Q: A tyrosine flanked by acidic residues sits on one helix of the target, a plasmid stabilization protein. The binder is a nanobody, and both chains are numbered sequentially rather than by an antibody scheme.

The target is: MDKFQIVLSPNVSKDLDSFSDSVYEKIVLALQTLKDNPFPRGKLIKKIQGTKTNYYRLRVDKYRVFYMLEGTRAVILRILGKKDIERFIRNLN

The starting nanobody is: EVQLVESGGGLVQPGGSLTLSCAASGSTSGLQNMAWYRQAPGKKRELVAGITRGVLIKYMDSVKGRFTISRDNAKNSVYLQMNSLRAEDTAVYYCAAGKNRRPRSFGNMDYWGQGTLVTVSS

A model of the two together, with the target as the first chain:
């Protein structure tokens, strides 16, 4: 039995639509790893520092998946490429 | 060629629980996404929850935390566990399925069940 469900926020569907099929499949496979363990692990998953809310990011090649945890749900907030990462982090609470 | 059959609807008191089930049969090899919709009298049909074959999930805001969608790919079945039911949850619930694997396809599903009635009343 999976420990966490992967739940998409409204904006993530647009992020996913922007990816080629091959990138989409790679991201989906990486997201499935959060079902068992969404907590920080080496360079793969890190907690975002300096925020009031606990945010995490999962590394998938040049992309970052940003998420938060709500009980047993990993809520995916955005999936961003390198150029958009700094702006997104600056606007987190 | 794809048939969806819902079950588990009924009458329940506020605060109660129900589990809806939907089984797909026929030419199911191409099915990717499955979802639950509902329609109350005089209202538009609305997405309640969707789940991809890759197990990515969307919920409508009003059911978040109360409802849980799951699927069994081997049985071509999708389930909706409904807890803490409210009068506003009264509706006909429809199972839907689609061939597109992306979450955007929840807005345009290919196959529909006939519906199962859920009534939440004292």
């Amino acid at each position: 039995m999976d420990k966490f469900q992967i739940v998409l926020s409204p904006n993530v569907s647009k992020d996913l639509d922007s990816f080629s099929d091959s990138v989409y499949e790679k991201i989906v496979l990486a997201l499935q790893t959060l079902k068992d363990n969404p907590f920080p692990r080496g360079k793969l998953i890190k907690k975002i520092q300096g925020t009031k809310t606990n945010y995490y990011r999962l590394r998938v090649d040049k992309y970052r998946v940003f998420y938060m945890l709500e009980g047993t749900r990993a809520v995916i907030l955005r999936i961003l490429g390198k150029k958009d990462i700094e702006r997104f982090i600056r606007n987190l609470n | 060629e794809v048939q969806l059959v819902e079950s588990g609807g009924g009458l329940v008191q506020p605060g109660g629980s129900l589990t809806l089930s939907c089984a797909a049969s026929g030419s199911t090899s191409g099915l990717q996404n499955m979802a639950w919709y509902r329609q109350a009298p005089g209202k538009k049909r609305e997405l309640v929850a969707g789940i991809t074959r890759g197990v990515l999930i969307k919920y409508m805001d009003s059911v978040k935390g109360r409802f849980t969608i799951s699927r069994d790919n081997a049985k071509n079945s999708v389930y909706l566990q409904m807890n803490s039911l409210r009068a506003e949850d009264t509706a006909v619930y429809y199972c839907a399925a689609g061939k597109n694997r992306r979450p955007r396809s929840f807005g345009n599903m290919d196959y529909w069940g006939q519906g199962t009635l859920v009534t939440v009343s004292s």

How do they meet?

A: That tyrosine is the target's Tyr24, and the binder's CDR3 loop lies against it and the nearby Asp17, Asp21 and Glu25. CDR2 runs alongside the target strand from Gln5 to Leu8. All structures and binding effects here are computed rather than measured, and may be mistaken.

Q: What does R102I do to the starting design?

A: Arg102 in CDR3 hydrogen-bonds to the target backbone at Leu16 and Phe19, forms a salt bridge with Asp21 and rests on Tyr24. The edit is computed to be strongly unfavorable, leaving no reliable placement for the binder. Isoleucine has neither the charge nor the side-chain hydrogen-bond donors those polar contacts need, which probably explains the loss.

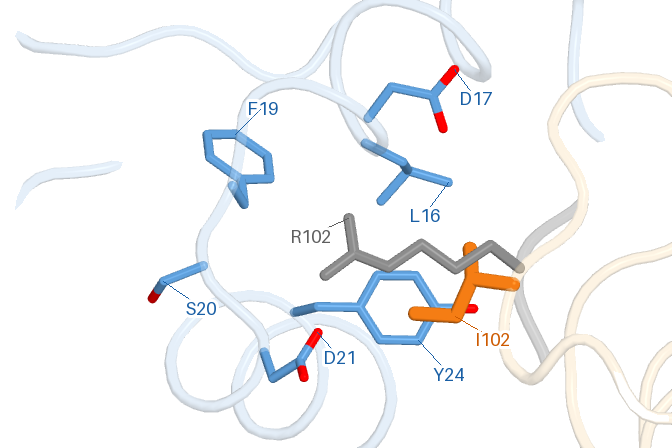
R102I laid onto the earlier pose, with the old side chain gray, the new one orange and target Leu16, Asp17, Phe19, Ser20, Asp21 and Tyr24 blue. The close-ups each come from a single predicted structure, whose polar contacts are dashed; the discussion ignores those that don't recur across predictions.

Q: And next door, R101Y?

A: The binder's Arg101 lies against target Asp21, Tyr24 and Glu25, pairing with both acids and bonding to Tyr24 through its backbone. Tyrosine here is computed to be unfavorable. It keeps the Tyr24 contacts and hydrogen-bonds to Asp21, but both salt bridges go, suggesting that this acidic patch prefers a positive partner.

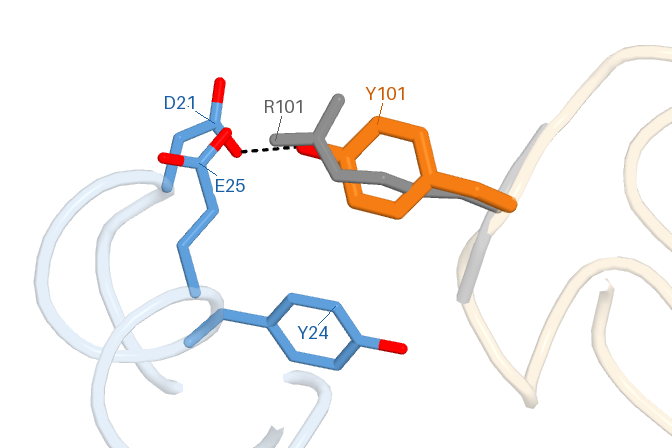
R101Y with target Asp21, Tyr24 and Glu25.

Q: What about G54F together with I57Y?

A: In CDR2, the backbone of Gly54 bonds to target Gln32, while Ile57 touches target Gln5 and Val7 and pairs backbone to backbone with Ile6 and Leu8. The combination is computed to be highly unfavorable, and no trustworthy complex emerges. An added ring may crowd the strand pairing, though either edit could be responsible.

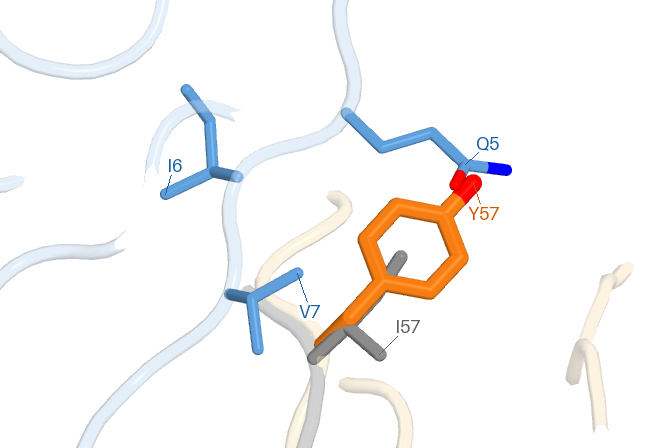
I57Y with target Gln5, Ile6 and Val7.

Q: How does P103R fare?

A: Pro103 in CDR3 nestles among target Leu8, Leu16 and Tyr24. Replacing it is computed to be very unfavorable, and the binder's position becomes uncertain. Proline likely suits this nonpolar hollow and stiffens the loop, whereas arginine brings length, flexibility and charge.

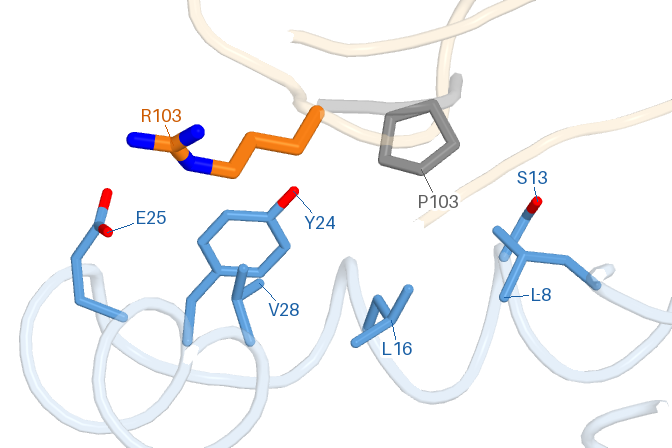
P103R laid onto the earlier pose, with target Leu8, Ser13, Leu16, Tyr24, Glu25 and Val28.

Q: Back in CDR2, what comes of Y59S?

A: The binder's Tyr59 hydrogen-bonds to target Gln5 and covers Val7 and Arg73. This design is computed to be unfavorable. Serine makes no lasting contact, probably because it is too short. Elsewhere, binder Arg53 gains a salt bridge to target Glu25, while binder Gly54 loses its bond to target Gln32.

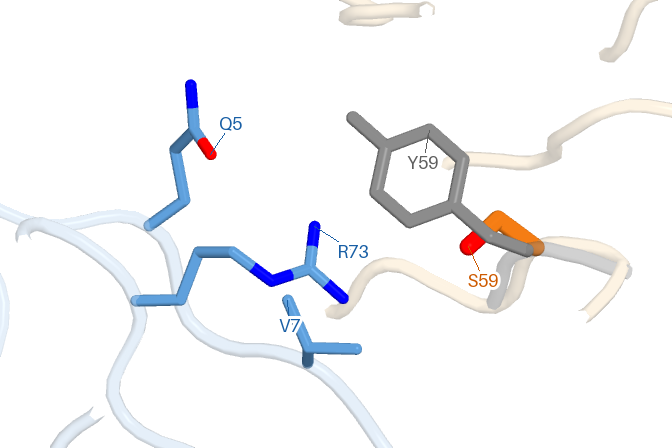
Y59S with target Gln5, Val7 and Arg73.

Q: What happens with R104Y?

A: Arg104 in CDR3 leans on target Asp17 and forms a salt bridge with it. The swap is computed to be strongly unfavorable, with no dependable pose. A rigid, neutral ring presumably cannot replace a flexible positive side chain beside that acid.

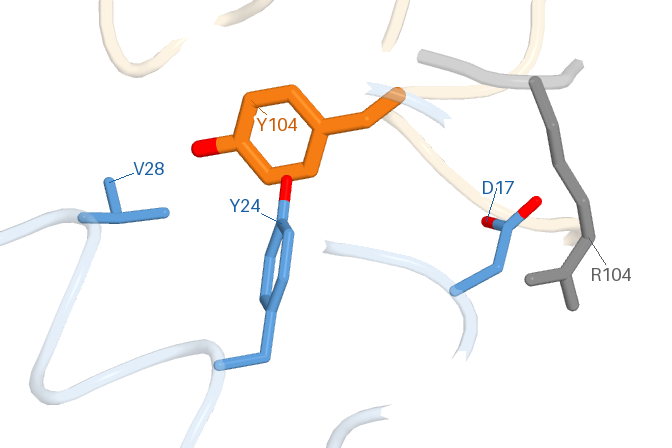
R104Y laid onto the earlier pose, with target Asp17, Tyr24 and Val28.

Q: And R102G?

A: This removes the binder side chain that reaches target Leu16, Phe19, Asp21 and Tyr24. It is computed to be highly unfavorable, and the binder has no clear placement. Glycine offers nothing in place of those contacts and may also loosen the loop.

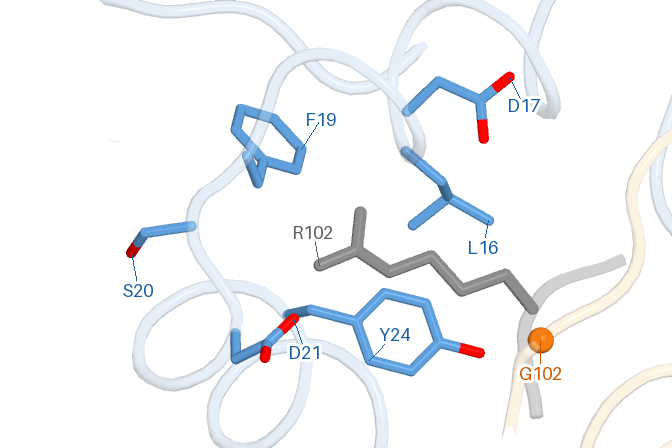
R102G laid onto the earlier pose, with target Leu16, Asp17, Phe19, Ser20, Asp21 and Tyr24.

Q: What does S105G do?

A: Ser105 in CDR3 has no persistent contact with the target. The edit is computed to be favorable, so this design replaces the start as the running best. Gly105 makes no steady contact either, but binder Arg102 gains a hydrogen bond to the backbone of target Ser20. Binder Leu56 and Arg101 lose their packing against target Leu31 and Tyr24, respectively. Glycine's backbone freedom may let the loop seat Arg102 better.

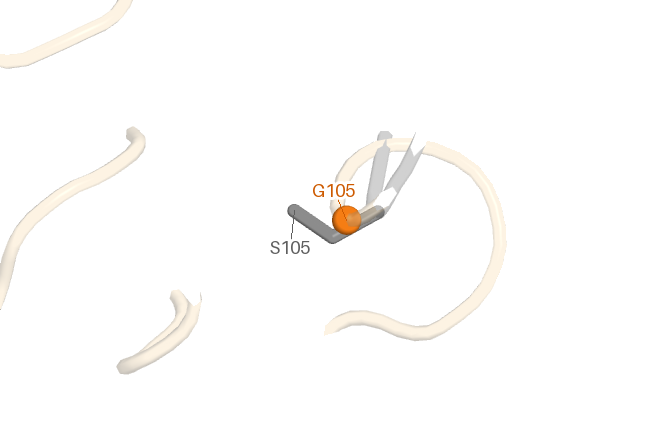
S105G, with no target residue close enough to draw.

Q: How about L31I with G107E?

A: Neither the binder's Leu31, in CDR1, nor its Gly107, in CDR3, steadily touches the target. Together the edits are computed to be favorable, and both join S105G in the running best. The new residues also lack steady contacts, so the interface does not explain the gain, and neither edit can be credited alone.

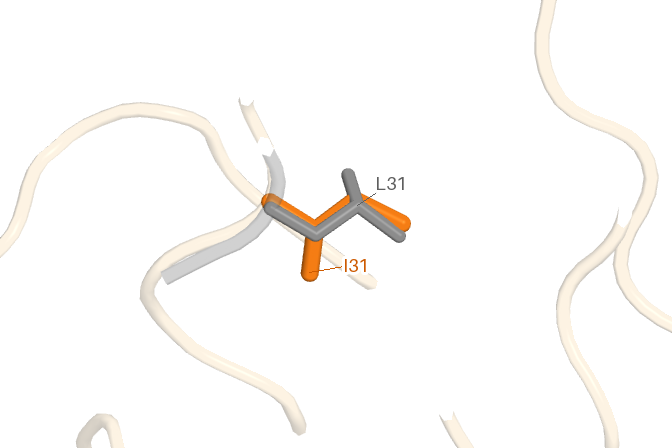
L31I, with no target residue close enough to draw.

Q: What is the effect of Y59I?

A: In the running best, Tyr59 lies against target Val7 and Arg73. The change is computed to be about neutral, so tyrosine stays. Isoleucine only grazes Val7, while binder Lys58 gains contact with target Leu8 and binder Phe67 loses a backbone bond to target Arg73. Compared with serine, this suggests that some nonpolar bulk is useful here, even without a ring.

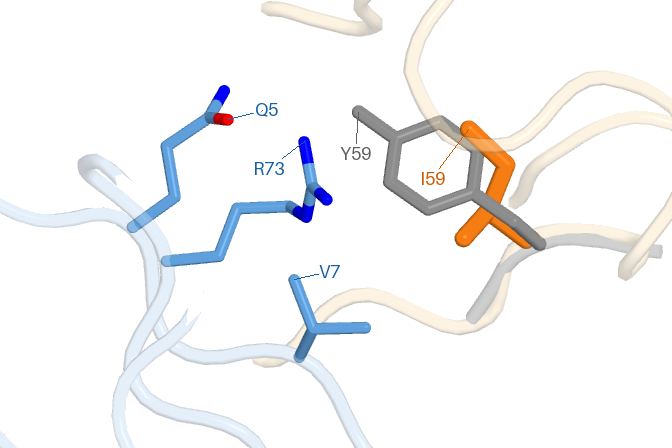
Y59I with target Gln5, Val7 and Arg73.

Q: And Y59D combined with R102K?

A: Binder Tyr59 covers target Val7 and Arg73. Binder Arg102 now bonds to the target backbone at Leu16, Phe19 and Ser20, besides meeting Asp21 and Tyr24. The pair is computed to be unfavorable. Asp59 forms a salt bridge with target Arg73 but leaves Val7. Lys102 touches target Asp17 and keeps Asp21, Tyr24 and the Phe19 bond, yet loses Leu16 and Ser20. Its amine probably cannot span the backbone as arginine's broad guanidinium does, although the cost cannot be divided between the edits.

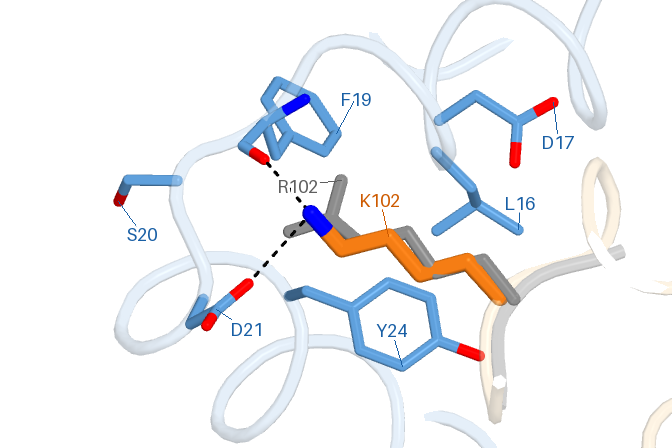
R102K with target Leu16, Asp17, Phe19, Ser20, Asp21 and Tyr24.

Q: What comes of V55G?

A: Val55 in CDR2 only brushes target Ile6 and Gln32. Glycine there is computed to be favorable and is carried into the running best. It makes just faint contact with target Ile6 and Lys35, so the contacts explain little. Perhaps the CDR2 turn forms more easily without a branched side chain.

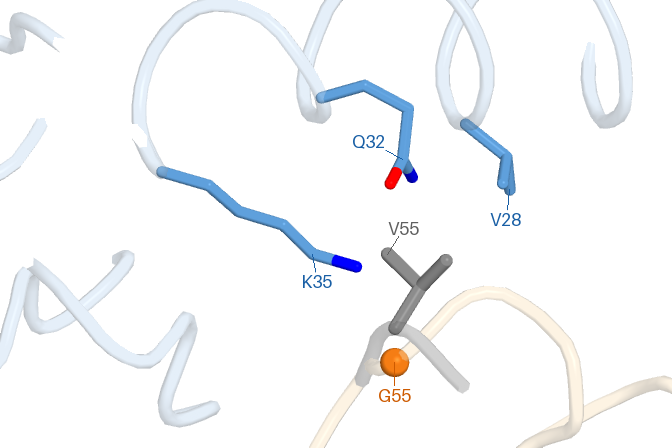
V55G with target Val28, Gln32 and Lys35.

Q: How does R104Q turn out?

A: In this running best, Arg104 rests against target Asp17. The edit is computed to be very unfavorable. Glutamine merely skims target Leu8 and Asp17, and binder Pro103 loses contact with target Leu16, though binder Arg101 gains a salt bridge to target Asp21. As with tyrosine, removing the positive charge near Asp17 is a plausible cause.

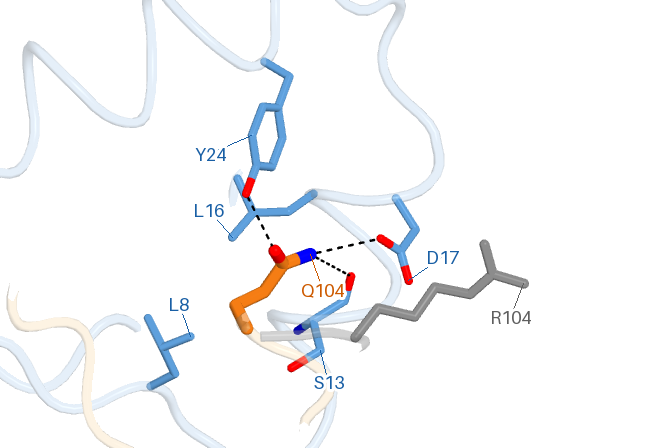
R104Q, the old binder laid onto the new pose, with target Leu8, Ser13, Leu16, Asp17 and Tyr24.

Q: What about R102V?

A: The binder's Arg102 still holds the target backbone at Leu16, Phe19 and Ser20, along with Asp21 and Tyr24. Valine is computed to be strongly unfavorable and yields no credible pose. Like isoleucine, it is branched and nonpolar, seemingly a poor match for a site lined with oxygen atoms.

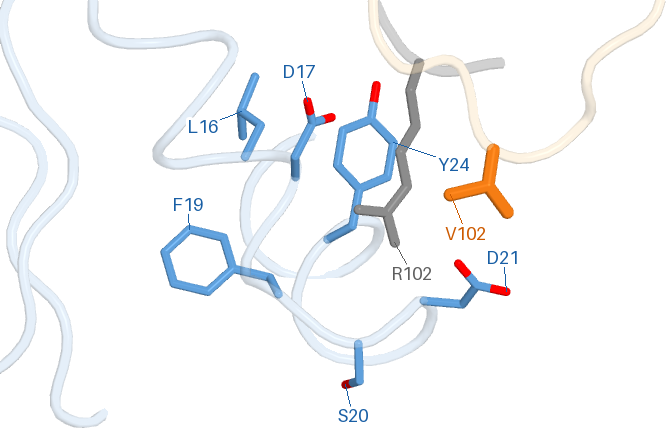
R102V laid onto the earlier pose, with target Leu16, Asp17, Phe19, Ser20, Asp21 and Tyr24.

Q: And L56M alongside R102S?

A: Leu56 in CDR2 sits against target Ile6 and Leu8, and binder Arg102 makes the network just described. This design is computed to be highly unfavorable, with the binding arrangement unresolved. Losing arginine could be enough, given the other designs at that position, so little can be concluded about methionine.

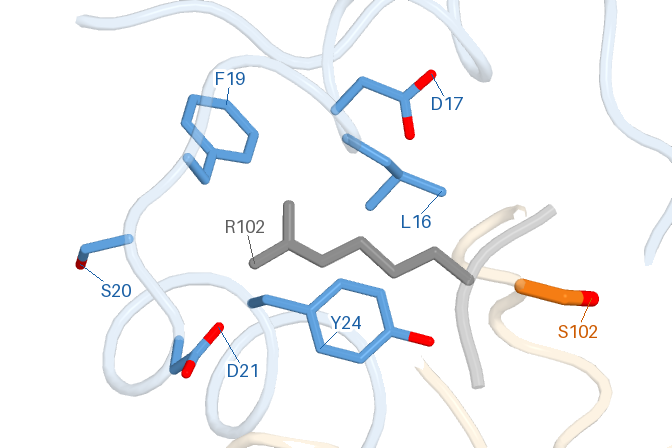
R102S with target Leu16, Asp17, Phe19, Ser20, Asp21 and Tyr24.

Q: What does G98N do?

A: Gly98, near the beginning of CDR3, has no lasting target contact. Asparagine there is computed to be very unfavorable. It makes no steady contact itself, and the shifts elsewhere, including lost packing between binder Arg101 and target Tyr24, do not account for so large an effect. The loop may need glycine's small size or backbone angles at its base.

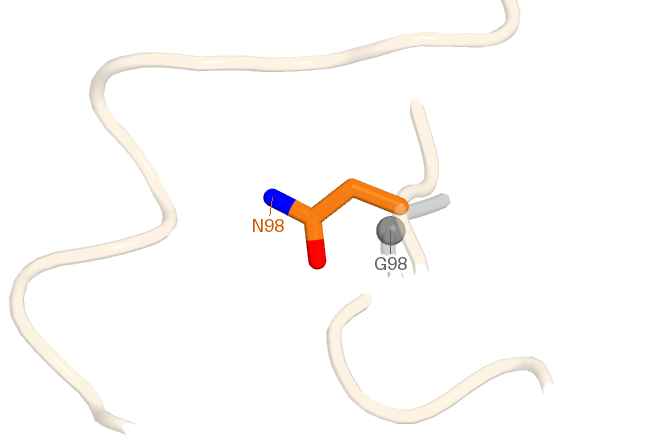
G98N, with no target residue close enough to draw.

Q: How do G55I and Y59F fare together?

A: Binder Gly55 lightly touches target Ile6 and Lys35, while binder Tyr59 covers target Val7 and Arg73. The combination is computed to be strongly unfavorable. Ile55 presses against target Val28, Gln32 and Lys35, Phe59 keeps only target Val7, and binder Gly54 loses its bond to Gln32. A branched residue may strain the turn despite the added contact, which would fit V55G, but neither edit is isolated here.

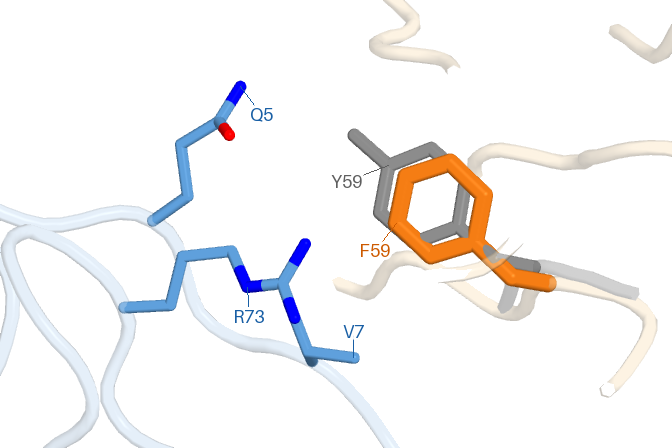
Y59F with target Gln5, Val7 and Arg73.

Q: What happens with L56Q?

A: The binder's Leu56 makes nonpolar contact with target Ile6 and Leu8. The replacement is computed to be highly unfavorable. The binder adopts a different pose, with Gln56 against target Ser13 and Lys14 and hydrogen-bonded to Asp17. A polar amide probably cannot anchor CDR2 on the strand's hydrophobic face.

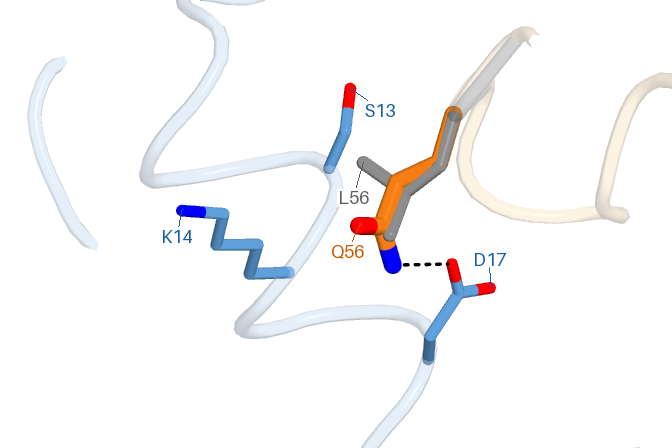
L56Q, the old binder laid onto the new pose, with target Ser13, Lys14 and Asp17.

Q: And R102K with P103W?

A: Binder Arg102 engages the target backbone, Asp21 and Tyr24, while binder Pro103 fits among target Leu8, Leu16 and Tyr24. This pair is computed to be very unfavorable, and no reliable pose results. Lysine still allows a pose when paired with Y59D, so tryptophan may be overfilling the hollow, though its share is uncertain.

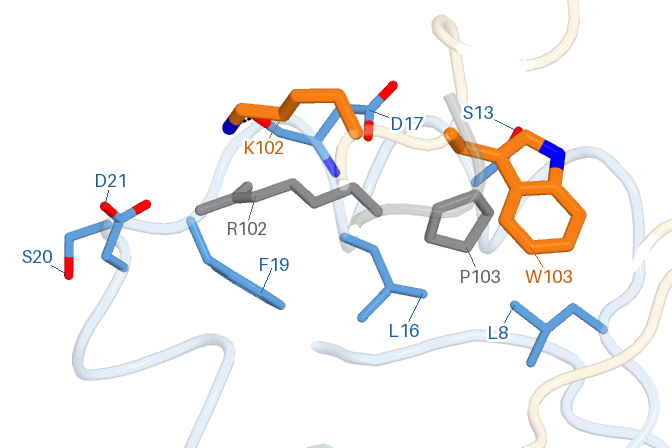
R102K and P103W with target Leu8, Ser13, Leu16, Asp17, Phe19, Ser20 and Asp21.

Q: Which design ranks highest overall?

A: The one carrying L31I, V55G, S105G and G107E. It is computed to be far more favorable than the start, and its interface is predicted with confidence.

Its sequence is: EVQLVESGGGLVQPGGSLTLSCAASGSTSGIQNMAWYRQAPGKKRELVAGITRGGLIKYMDSVKGRFTISRDNAKNSVYLQMNSLRAEDTAVYYCAAGKNRRPRGFENMDYWGQGTLVTVSS

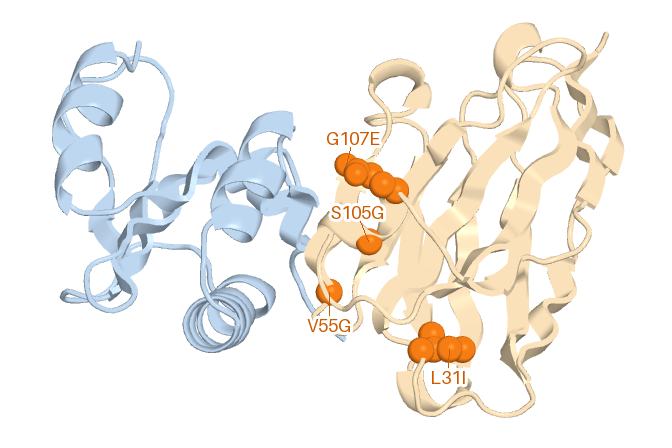
The whole final complex, with the target pale blue, the binder pale orange and side chains that differ from the start as orange spheres.

Q: So what does this target want from a binder?

A: The predictions favor a positive CDR3 gathered around target Tyr24. That means arginine at binder position 102 for the target's Asp21 and nearby backbone, arginines at 101 and 104 facing target Glu25 and Asp17, and a compact proline at 103 against target Leu8 and Leu16.

Along the target strand, they favor a hydrophobic leucine at binder position 56, backbone pairing through Ile57, and tyrosine or isoleucine at 59 beside target Val7. The binder's Gly54 adds a hydrogen bond to target Gln32, and its framework residues Phe67 to Ile69 bond to target Arg73 and Gln5.

Glycine is preferred at binder positions 55, 98 and 105, probably for loop shape. The predictions argue against stripping charge from the contacting CDR3 arginines, putting a large side chain at 103, making 56 polar or shrinking 59 to a small polar residue.